A helical minibinder against a clostridial SGNH esterase domain

The site on this SGNH hydrolase-type esterase domain-containing protein from Clostridia is built from loops that mix acidic side chains with aromatic and other nonpolar ones. Nonpolar surface gains from being covered, but a carboxylate or backbone carbonyl that loses its water needs a new partner. A 69-residue helical binder has to manage both at once. All structures here are computed, so read every effect on binding as a prediction rather than a measurement.

Target sequence: MKKVTLLGDSIRQIGYGKSVEEALKKEGIEVFQPEENCRFARYTFRMLFDYKDQIAGSDVIHWNNGLWDVSDLFGDGQFTPTAEYVETMCRIADVLLKITPKVIFATTTPVKDGYPYQSSEDIARLNAAVVPKLRAKGIVINDLYATVYPIKEQILREDDMIHLNDEGIKICSEQVLEAIRKMI

Starting binder: QEVDYEAMTIEELAEELTRLVEAGAPSATVYRVLAAMKKKFKASGSAEDAERYRRYAFLVALYVKRRRR

Folding the sequences together gives this model.
């Protein structure tokens, strides 16, 4: 039996994660995803230790981190400086690649214009900083940012300006499933 | 919808934000006013405006959290 692990923040947790898990289970694939939000990259890194037994034996791992790291809650800079984010993401990648060579990183998705705690431009810069490093390690990129950005005003929720609405969940779930199926 | 928050001063934005919070305005509207305040303090570079922004950023985060429960 093949096994897939999904890691990620609320874009996975309350977004595409449930639909993707449901579809894969119908195909006879075991799925693990933590019920909790993986939050920021350093939190995810600790979770690789805490969830080691649940992640073990994965054939494909799909993961995202970025929205929490790029957030500027106090107006004095991002929660995680970009260089530290990249360093941590590379350490996460190294741990995941020891479990399976089939690792997929989903780029951090944009926000609606007018969201105060980060901008789509800041997110694009964060993605641009980390993606080449992950590609160099053999990680496959699932570019959700590129998919969401041109339609972000349509498929992100009106109330919170950051999470996928029902249409966005459908679009992103299909793309995540396609990326995983290519590697199973 | 047609309100140009970017044309308002940071003091006017703070007053507007307080009014909107007290009136129970939608989270997206409150977020957009806070974003305009952020632009104003970044443009001025003043420590006083940065501190004002921080207080309202906390107020907005708490407001939005309470509405979601």
């Amino acid at each position: 039996m093949k096994k897939v692990t999904l890691l990620g923040d609320s874009i996975r947790q309350i977004g595409y994660g449930k639909s993707v898990e449901e579809a894969l289970k119908k195909e006879g694939i075991e799925v693990f995803q933590p019920e909790e939000n993986c939050r920021f990259a350093r939190y995810t890194f600790r979770m690789l230790f805490d969830y080691k037994d649940q992640i073990a034996g994965s054939d494909v791992i799909h993961w995202n981190n970025g929205l929490w790291d790029v957030s500027d809650l106090f107006g004095d800079g991002q929660f995680t400086p970009t260089a530290e984010y990249v360093e941590t993401m590379c350490r996460i990648a190294d741990v995941l690649l020891k479990i399976t060579p089939k690792v997929i990183f989903a780029t951090t998705t944009p926000v609606k214009d007018g969201y105060p705690y980060q901008s789509s431009e800041d997110i694009a810069r964060l993605n641009a900083a980390v993606v080449p490093k992950l590609r160099a390690k053999g990680i496959v990129i699932n570019d959700l940012y590129a998919t969401v950005y041109p339609i972000k005003e349509q498929i992100l929720r009106e109330d919170d300006m950051i999470h996928l609405n029902d249409e966005g969940i459908k679009i992103c779930s299909e793309q995540v499933l396609e990326a995983i199926r290519k590697m199973i | 919808q047609e309100v140009d928050y970017e044309a308002m001063t940071i003091e006017e934005l703070a007053e507007e934000l307080t009014r909107l919070v007290e009136a129970g305005a939608p989270s997206a509207t409150v977020y957009r006013v806070l974003a305009a305040m952020k632009k104003k303090f970044k443009a001025s570079g003043s420590a006083e405006d940065a501190e004002r922004y921080r207080r309202y950023a906390f107020l907005v985060a708490l407001y939005v959290k309470r509405r979601r429960r």

The binder starts with helices 2 and 3 against the target. On helix 2, its A28, Y31, R32, L34 and A35 cover the target's G114 to Y117, D160 and M161. Its K38 pairs with target D72, while F41 and K42 meet target G75. On helix 3, binder Y53 and R54 lie against target F74, and R68 pairs with target D160. Every swap below is in the binder, and each design is made from the running best and compared with it.

Design 1 carries A28→E and A61→V and is predicted to be affinity-reducing. On helix 2, E28 still rests on target M161, as the alanine does, but brings a negative charge close to target E158. On helix 3, V61 turns a faint touch on target Y117 into real packing, while binder R32 loses target M161. Repulsion between the carboxylates is a plausible cause, though the two swaps cannot be separated.

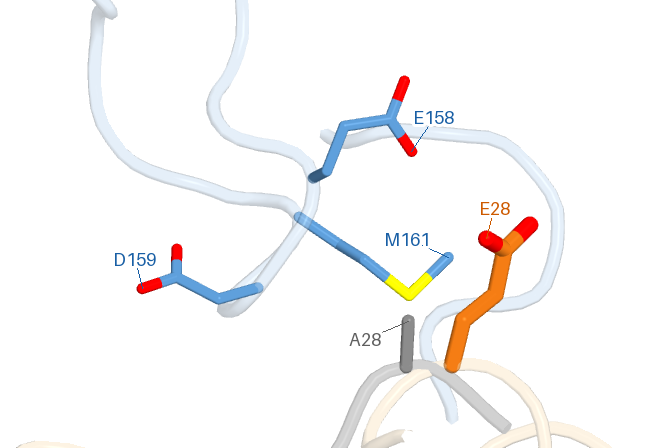
A28→E near target E158, D159 and M161, with the old side chain gray, the new one orange and target residues blue. Only one of the repeated predictions is pictured each time, with dashes for its possible hydrogen bonds; the discussion ignores those that don't recur across predictions.

In design 2, L34→F and A57→F likely make a looser binder. F34 covers the same target residues as the leucine, P116 and Y117. F57 trades a backbone hydrogen bond to target Y117 for packing on L73, F74 and Y117. Binder K38 and Y53 gain hydrogen bonds to the target backbone, but A35 loses target G114, and F41 and K42 lose target G75. The added bulk may shift how the helices sit.

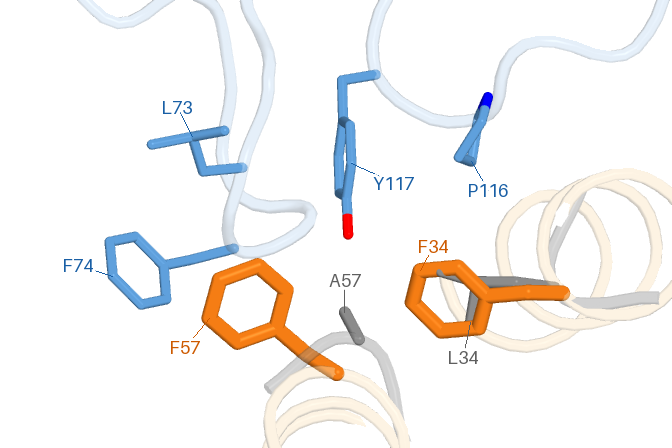
A57→F and L34→F with target L73, F74, P116 and Y117.

For design 3, Y53→L with A61→L, the predicted outcome is a large loss of affinity. The model finds no reliable placement for the binder, so there are no new contacts to read. The tyrosine ring that covers target F74 and G75 is gone, and a bigger side chain replaces the alanine beside target Y117. Either could be responsible.

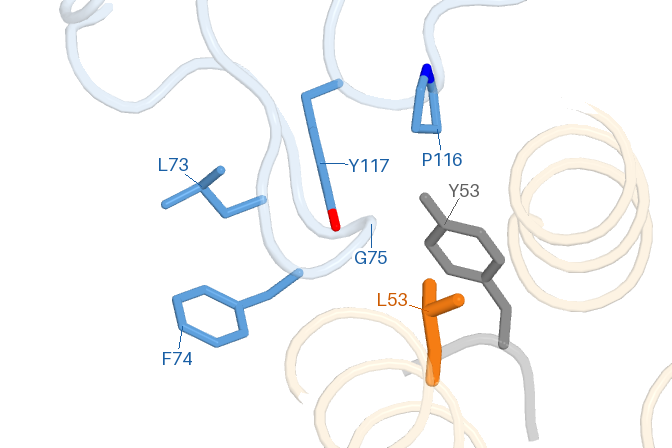
Y53→L with target L73, F74, G75, P116 and Y117.

Design 4, with Y53→D and R68→H, is predicted to be strongly affinity-reducing. Again the binder has no convincing position. Aspartate is a poor substitute for a ring on nonpolar target F74, and histidine, shorter than arginine and mostly uncharged, is unlikely to keep the salt bridge to target D160.

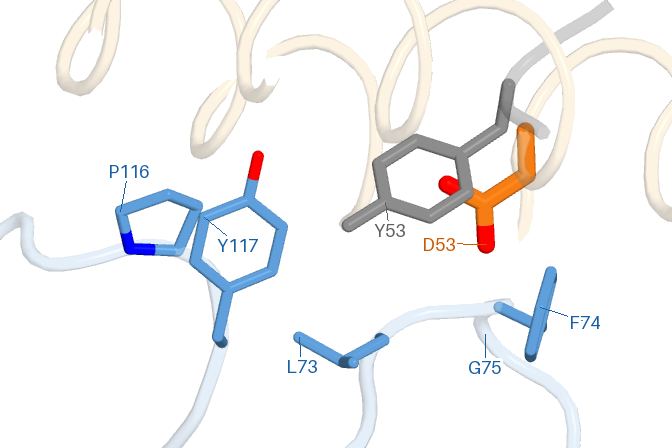
Y53→D, laid onto the earlier design's pose, with target L73, F74, G75, P116 and Y117.

In design 5, A28→S and F41→A likely give a tighter binder. S28 keeps the alanine's contact with target M161 and also packs against and hydrogen-bonds to target E158. A small neutral hydroxyl suits a carboxylate neighbor, which may explain why serine fares differently from glutamate here. A41 gives up the phenylalanine's contact with target G75. Binder K38 engages target D72 more fully, while K42 and A57 lose their hydrogen bonds to target G75 and Y117. Neither swap can be credited alone, and both are carried forward in the new running best.

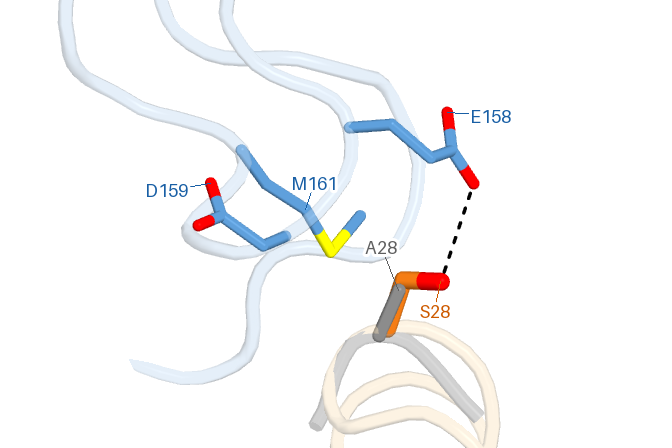
A28→S with target E158, D159 and M161.

For design 6, E51→N with Y53→F, the prediction is a loss of affinity. Position 51 has no lasting hold on the target with either residue. In the running best, Y53 hydrogen-bonds to the backbone of target L73. F53 keeps the packing on target F74 and G75 but lacks the hydroxyl and loses that bond, which suggests that the tyrosine offers more than a ring.

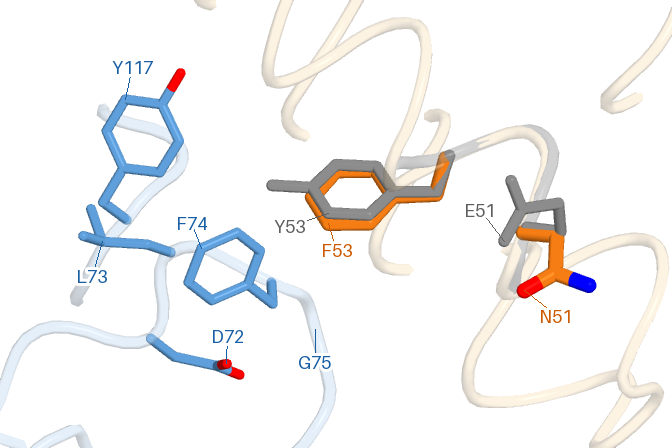
Y53→F and E51→N with target D72, L73, F74, G75 and Y117.

Design 7 introduces A57→G and F58→K on helix 3 and is classed by the model as affinity-reducing. A57 brushes target L73 and Y117, and glycine only Y117. F58 packs on target F74, whereas lysine makes no stable contact, and binder Y31 also loses target Y115. Less nonpolar cover is a reasonable explanation, and glycine may destabilize the helix too.

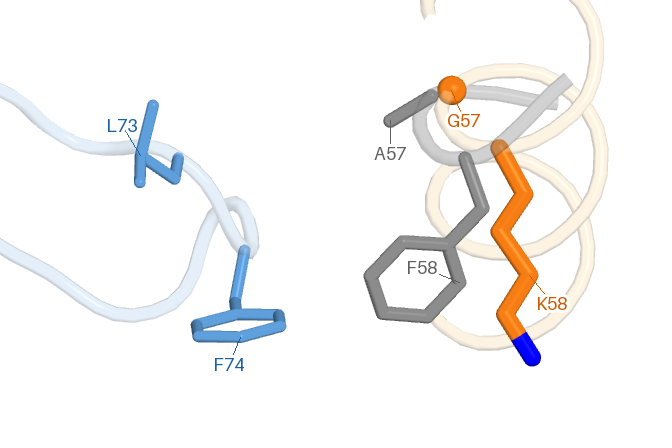
A57→G and F58→K with target L73 and F74.

In design 8, S27→I and A61→E likely tighten binding. Position 27, on helix 2, only grazes target D159 before and after. The visible change is at 61, where alanine makes no steady contact but glutamate both packs on target Y117 and hydrogen-bonds to it. Its carbon chain can lie along the ring while its carboxylate accepts a bond, an option that valine and leucine lack. E61 is the likelier contributor, and both swaps join the running best.

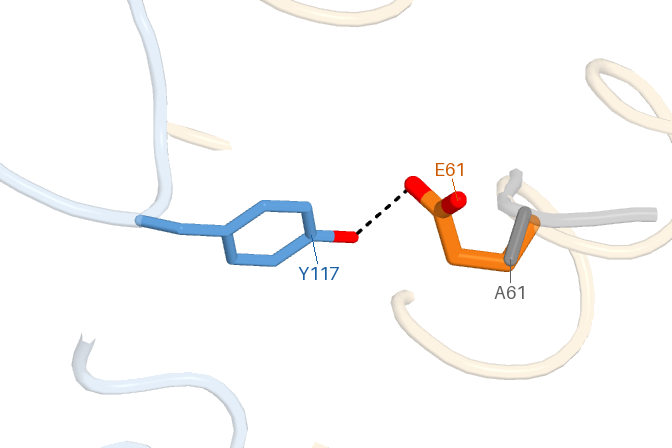
A61→E with target Y117.

For design 9, K42→Y with R68→K, the predicted result is a large drop in affinity. In the running best, K42 forms a salt bridge with target D72, and R68 hydrogen-bonds to the backbone of target D159. Y42 hydrogen-bonds to D72 and to the backbone of G75, and packs on G75, but has no charge. K68 holds nothing steadily, and binder Y53 loses target L73 and F74. The new bonds apparently do not repay these losses.

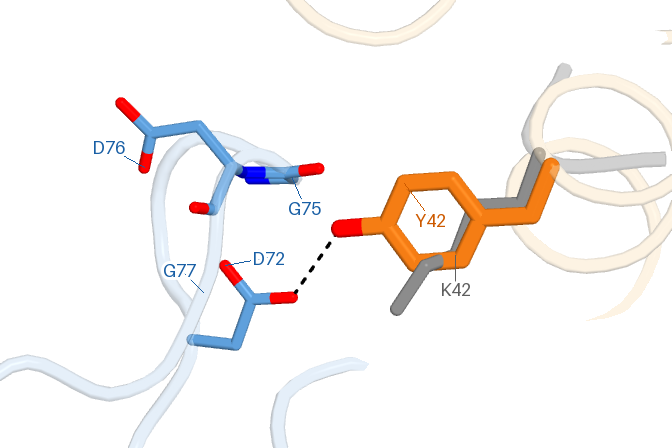
K42→Y with target D72, G75, D76 and G77.

Design 10, with S28→F and Y31→I, is computed to be strongly affinity-reducing. The binder moves to a different pose. S28 leaves target E158 and M161, and its replacement lands among A124, N127, A128, V131, D143 and Y145. Where Y31 covers target Y115, P116, Y117 and M161, I31 instead meets E121, A124 and Y149. These contacts probably reflect a poor fit at the original site, with too much bulk at 28, too little ring at 31, or both.

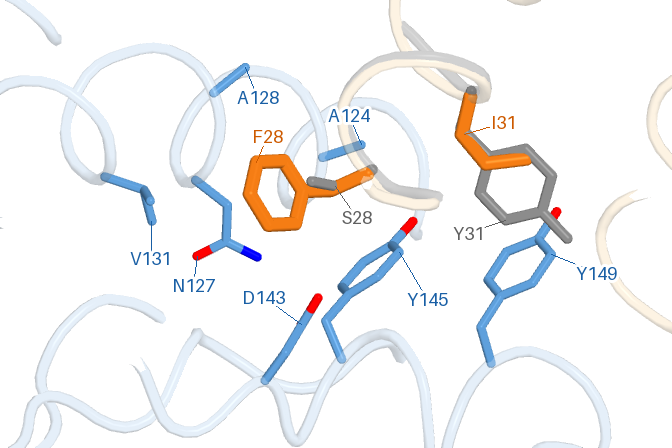
S28→F and Y31→I, with the old binder laid onto the new pose, near target A124, N127, A128, V131, D143, Y145 and Y149.

In design 11, Y31→L and L34→Q likely make a much looser binder. No trustworthy pose emerges. Both original residues cover target P116 and Y117, and Y31 also reaches Y115 and M161. Removing the ring while making its neighbor polar plausibly dismantles this nonpolar patch.

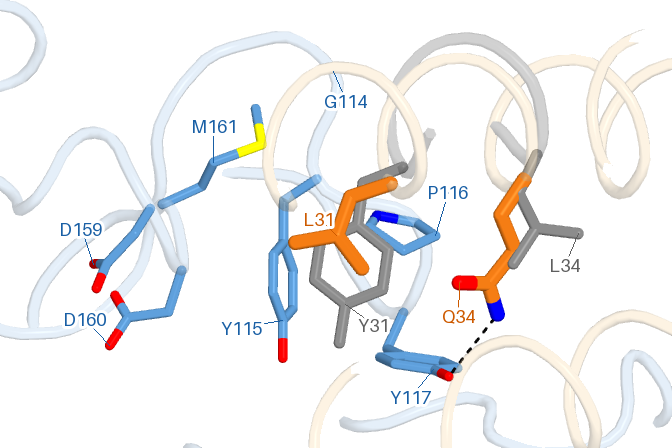
Y31→L and L34→Q with target G114 to Y117 and D159 to M161.

For design 12, I27→L with R32→K, the predicted outcome is lower affinity. L27 packs on target D159 and D160, more than the isoleucine does, and binder Y53 adds packing on target L73. But R32 covers target G114 and M161 and forms a salt bridge with E158, whereas K32 keeps only M161. Binder S28 loses E158 as well. Lysine preserves the charge, so arginine's reach and broad guanidinium group may be what matters.

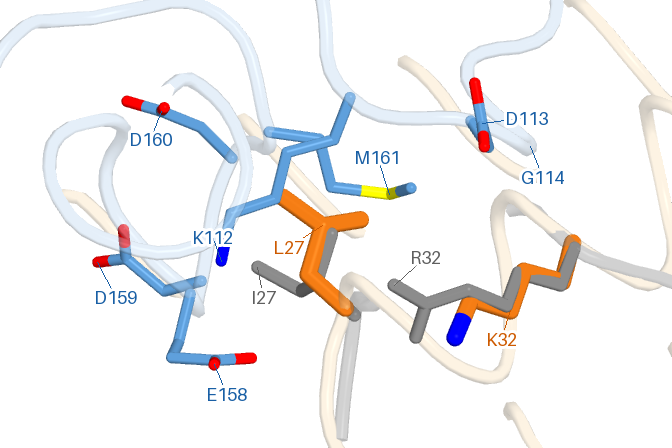
R32→K and I27→L with target K112 to G114 and E158 to M161.

Design 13 pairs L34→V with R68→K and is predicted to be affinity-reducing. The shorter valine keeps target P116 but no longer reaches Y117, and K68 again drops the bond to the backbone of target D159. Binder I27 gains packing on D159, seemingly too little to compensate.

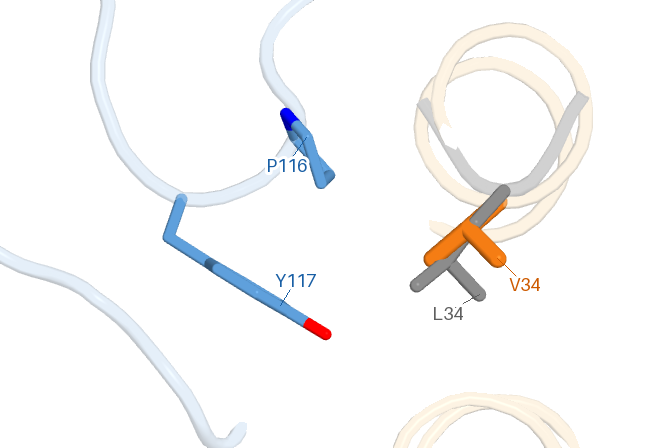
L34→V with target P116 and Y117.

In design 14, R54→A and E61→D likely loosen binding greatly. R54 packs on target F74, which alanine scarcely reaches. D61 has the charge of glutamate but is one carbon shorter, and loses both the hydrogen bond and the packing on target Y117. Binder S28 also stops packing on target E158. Both swaps shorten a contacting side chain on helix 3, so lost reach is the natural reading.

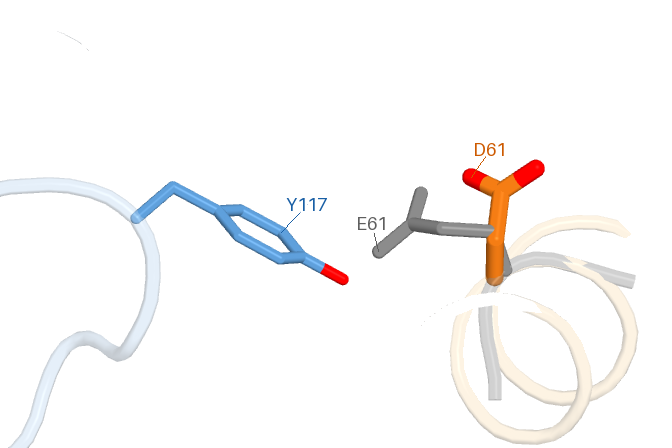
E61→D with target Y117.

For design 15, Y53→I with R54→F, the prediction is a large loss of affinity. F54 packs on target F74 as the arginine does, but I53 keeps none of the tyrosine's contacts with target L73, F74 and G75. Binder K38 gains packing on target P116, while both K38 and K42 lose their salt bridges to target D72. The tyrosine may help seat the binder against this whole loop.

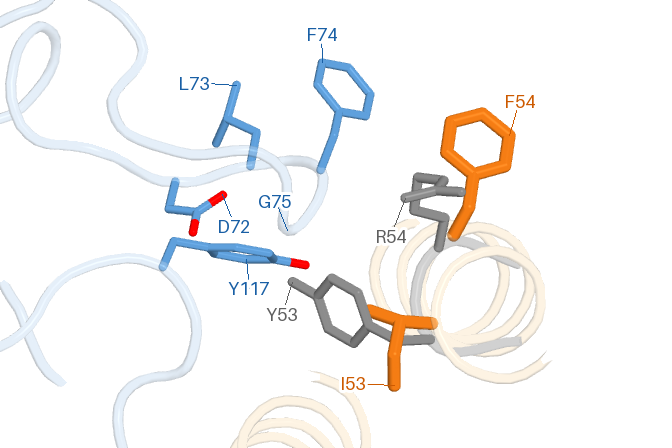
Y53→I and R54→F with target D72, L73, F74, G75 and Y117.

Design 16, with Y53→L and R68→K, is modeled as strongly affinity-reducing. L53 loses target L73 and F74 and just skims G75, and K68 lets go of target D159. Design 13 shares R68→K and falls less far, which points toward position 53 for much of the damage, without proving it.

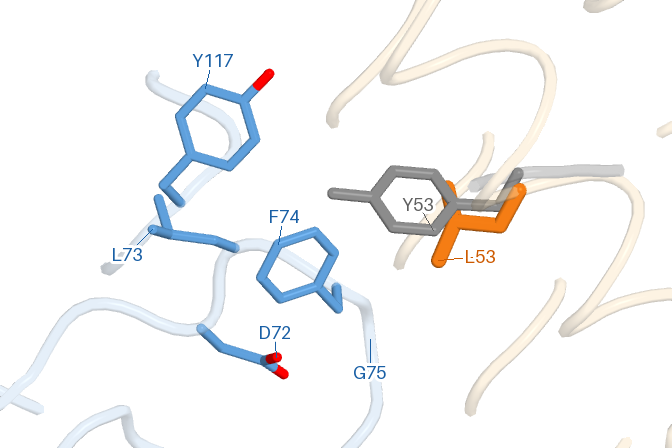
Y53→L with target D72, L73, F74, G75 and Y117.

In design 17, L34→Y and R68→K likely give a far looser binder. Y34 still packs on target P116 and Y117, and K68 exchanges the bond to target D159 for a faint touch on D160. Elsewhere, binder Y53 and E61 lose their hydrogen bonds to target L73 and Y117, and S28 stops packing on E158. As with phenylalanine, a ring at 34 may keep its local contacts while disturbing others.

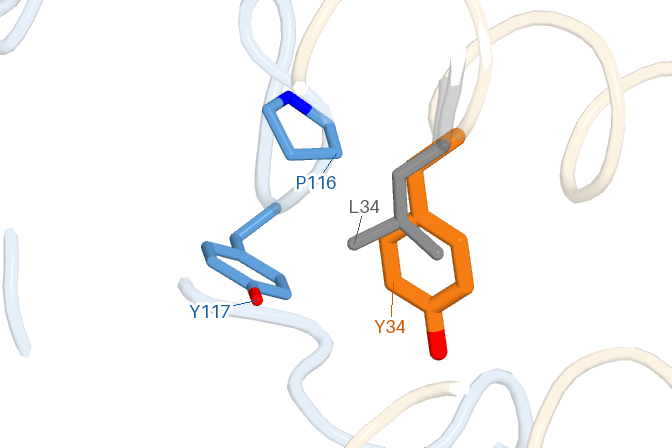
L34→Y with target P116 and Y117.

For design 18, R52→L with L62→A, the predicted outcome is a gain of affinity. Neither helix 3 position has a persistent contact with the target before or after, so the contacts do not explain the result. An effect on the binder's own fold is possible. Both swaps are kept.

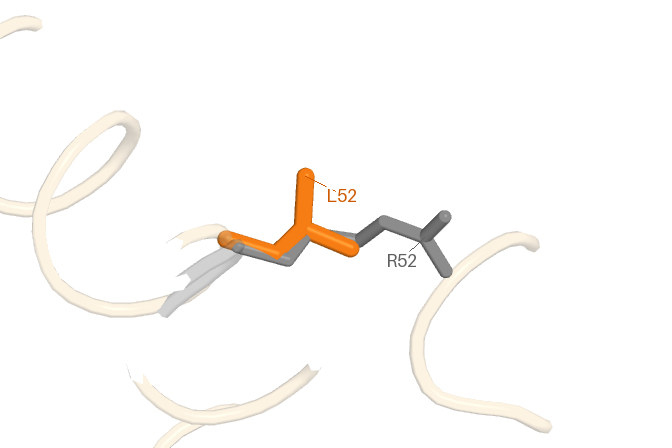
R52→L, with no target residue close enough to be drawn.

Design 18 is the best overall and is predicted to bind far better than the start, with a confidently modeled interface. It carries S27→I, A28→S, F41→A, R52→L, A61→E and L62→A.

Final binder: QEVDYEAMTIEELAEELTRLVEAGAPISTVYRVLAAMKKKAKASGSAEDAELYRRYAFLVEAYVKRRRR

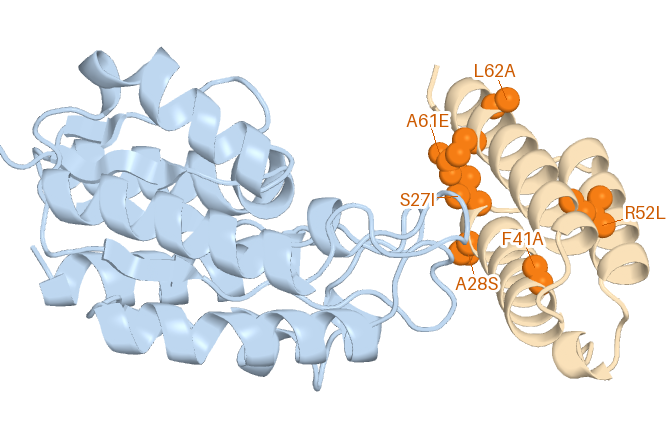
The final complex, with the target pale blue, the binder pale orange and the side chains that differ from the start as orange spheres.

The predictions favor a binder that combines well-sized nonpolar cover with polar groups that reach specific partners, though paired swaps leave each position's share uncertain. On helix 2, they favor tyrosine at 31 over target Y115, P116 and M161, and leucine at 34 over P116 and Y117. Target E158 is served by a small hydroxyl at 28 and arginine at 32, and target D72 by lysines at 38 and 42. On helix 3, tyrosine at 53 covers target F74 and G75 and bonds to the L73 backbone, with arginine at 54 adding cover on F74. Glutamate at 61 reaches target Y117, and arginine at 68 the backbone of D159.

The same predictions argue against an acid or a large ring at 28, rings or valine at 34, and any of the tested replacements for binder Y31 and Y53. Alanine at 57 fares better than either glycine or phenylalanine. Even swaps that preserve charge, lysine at 32 or 68 and aspartate at 61, lose their partners in the models, so side-chain length and shape appear to matter along with charge.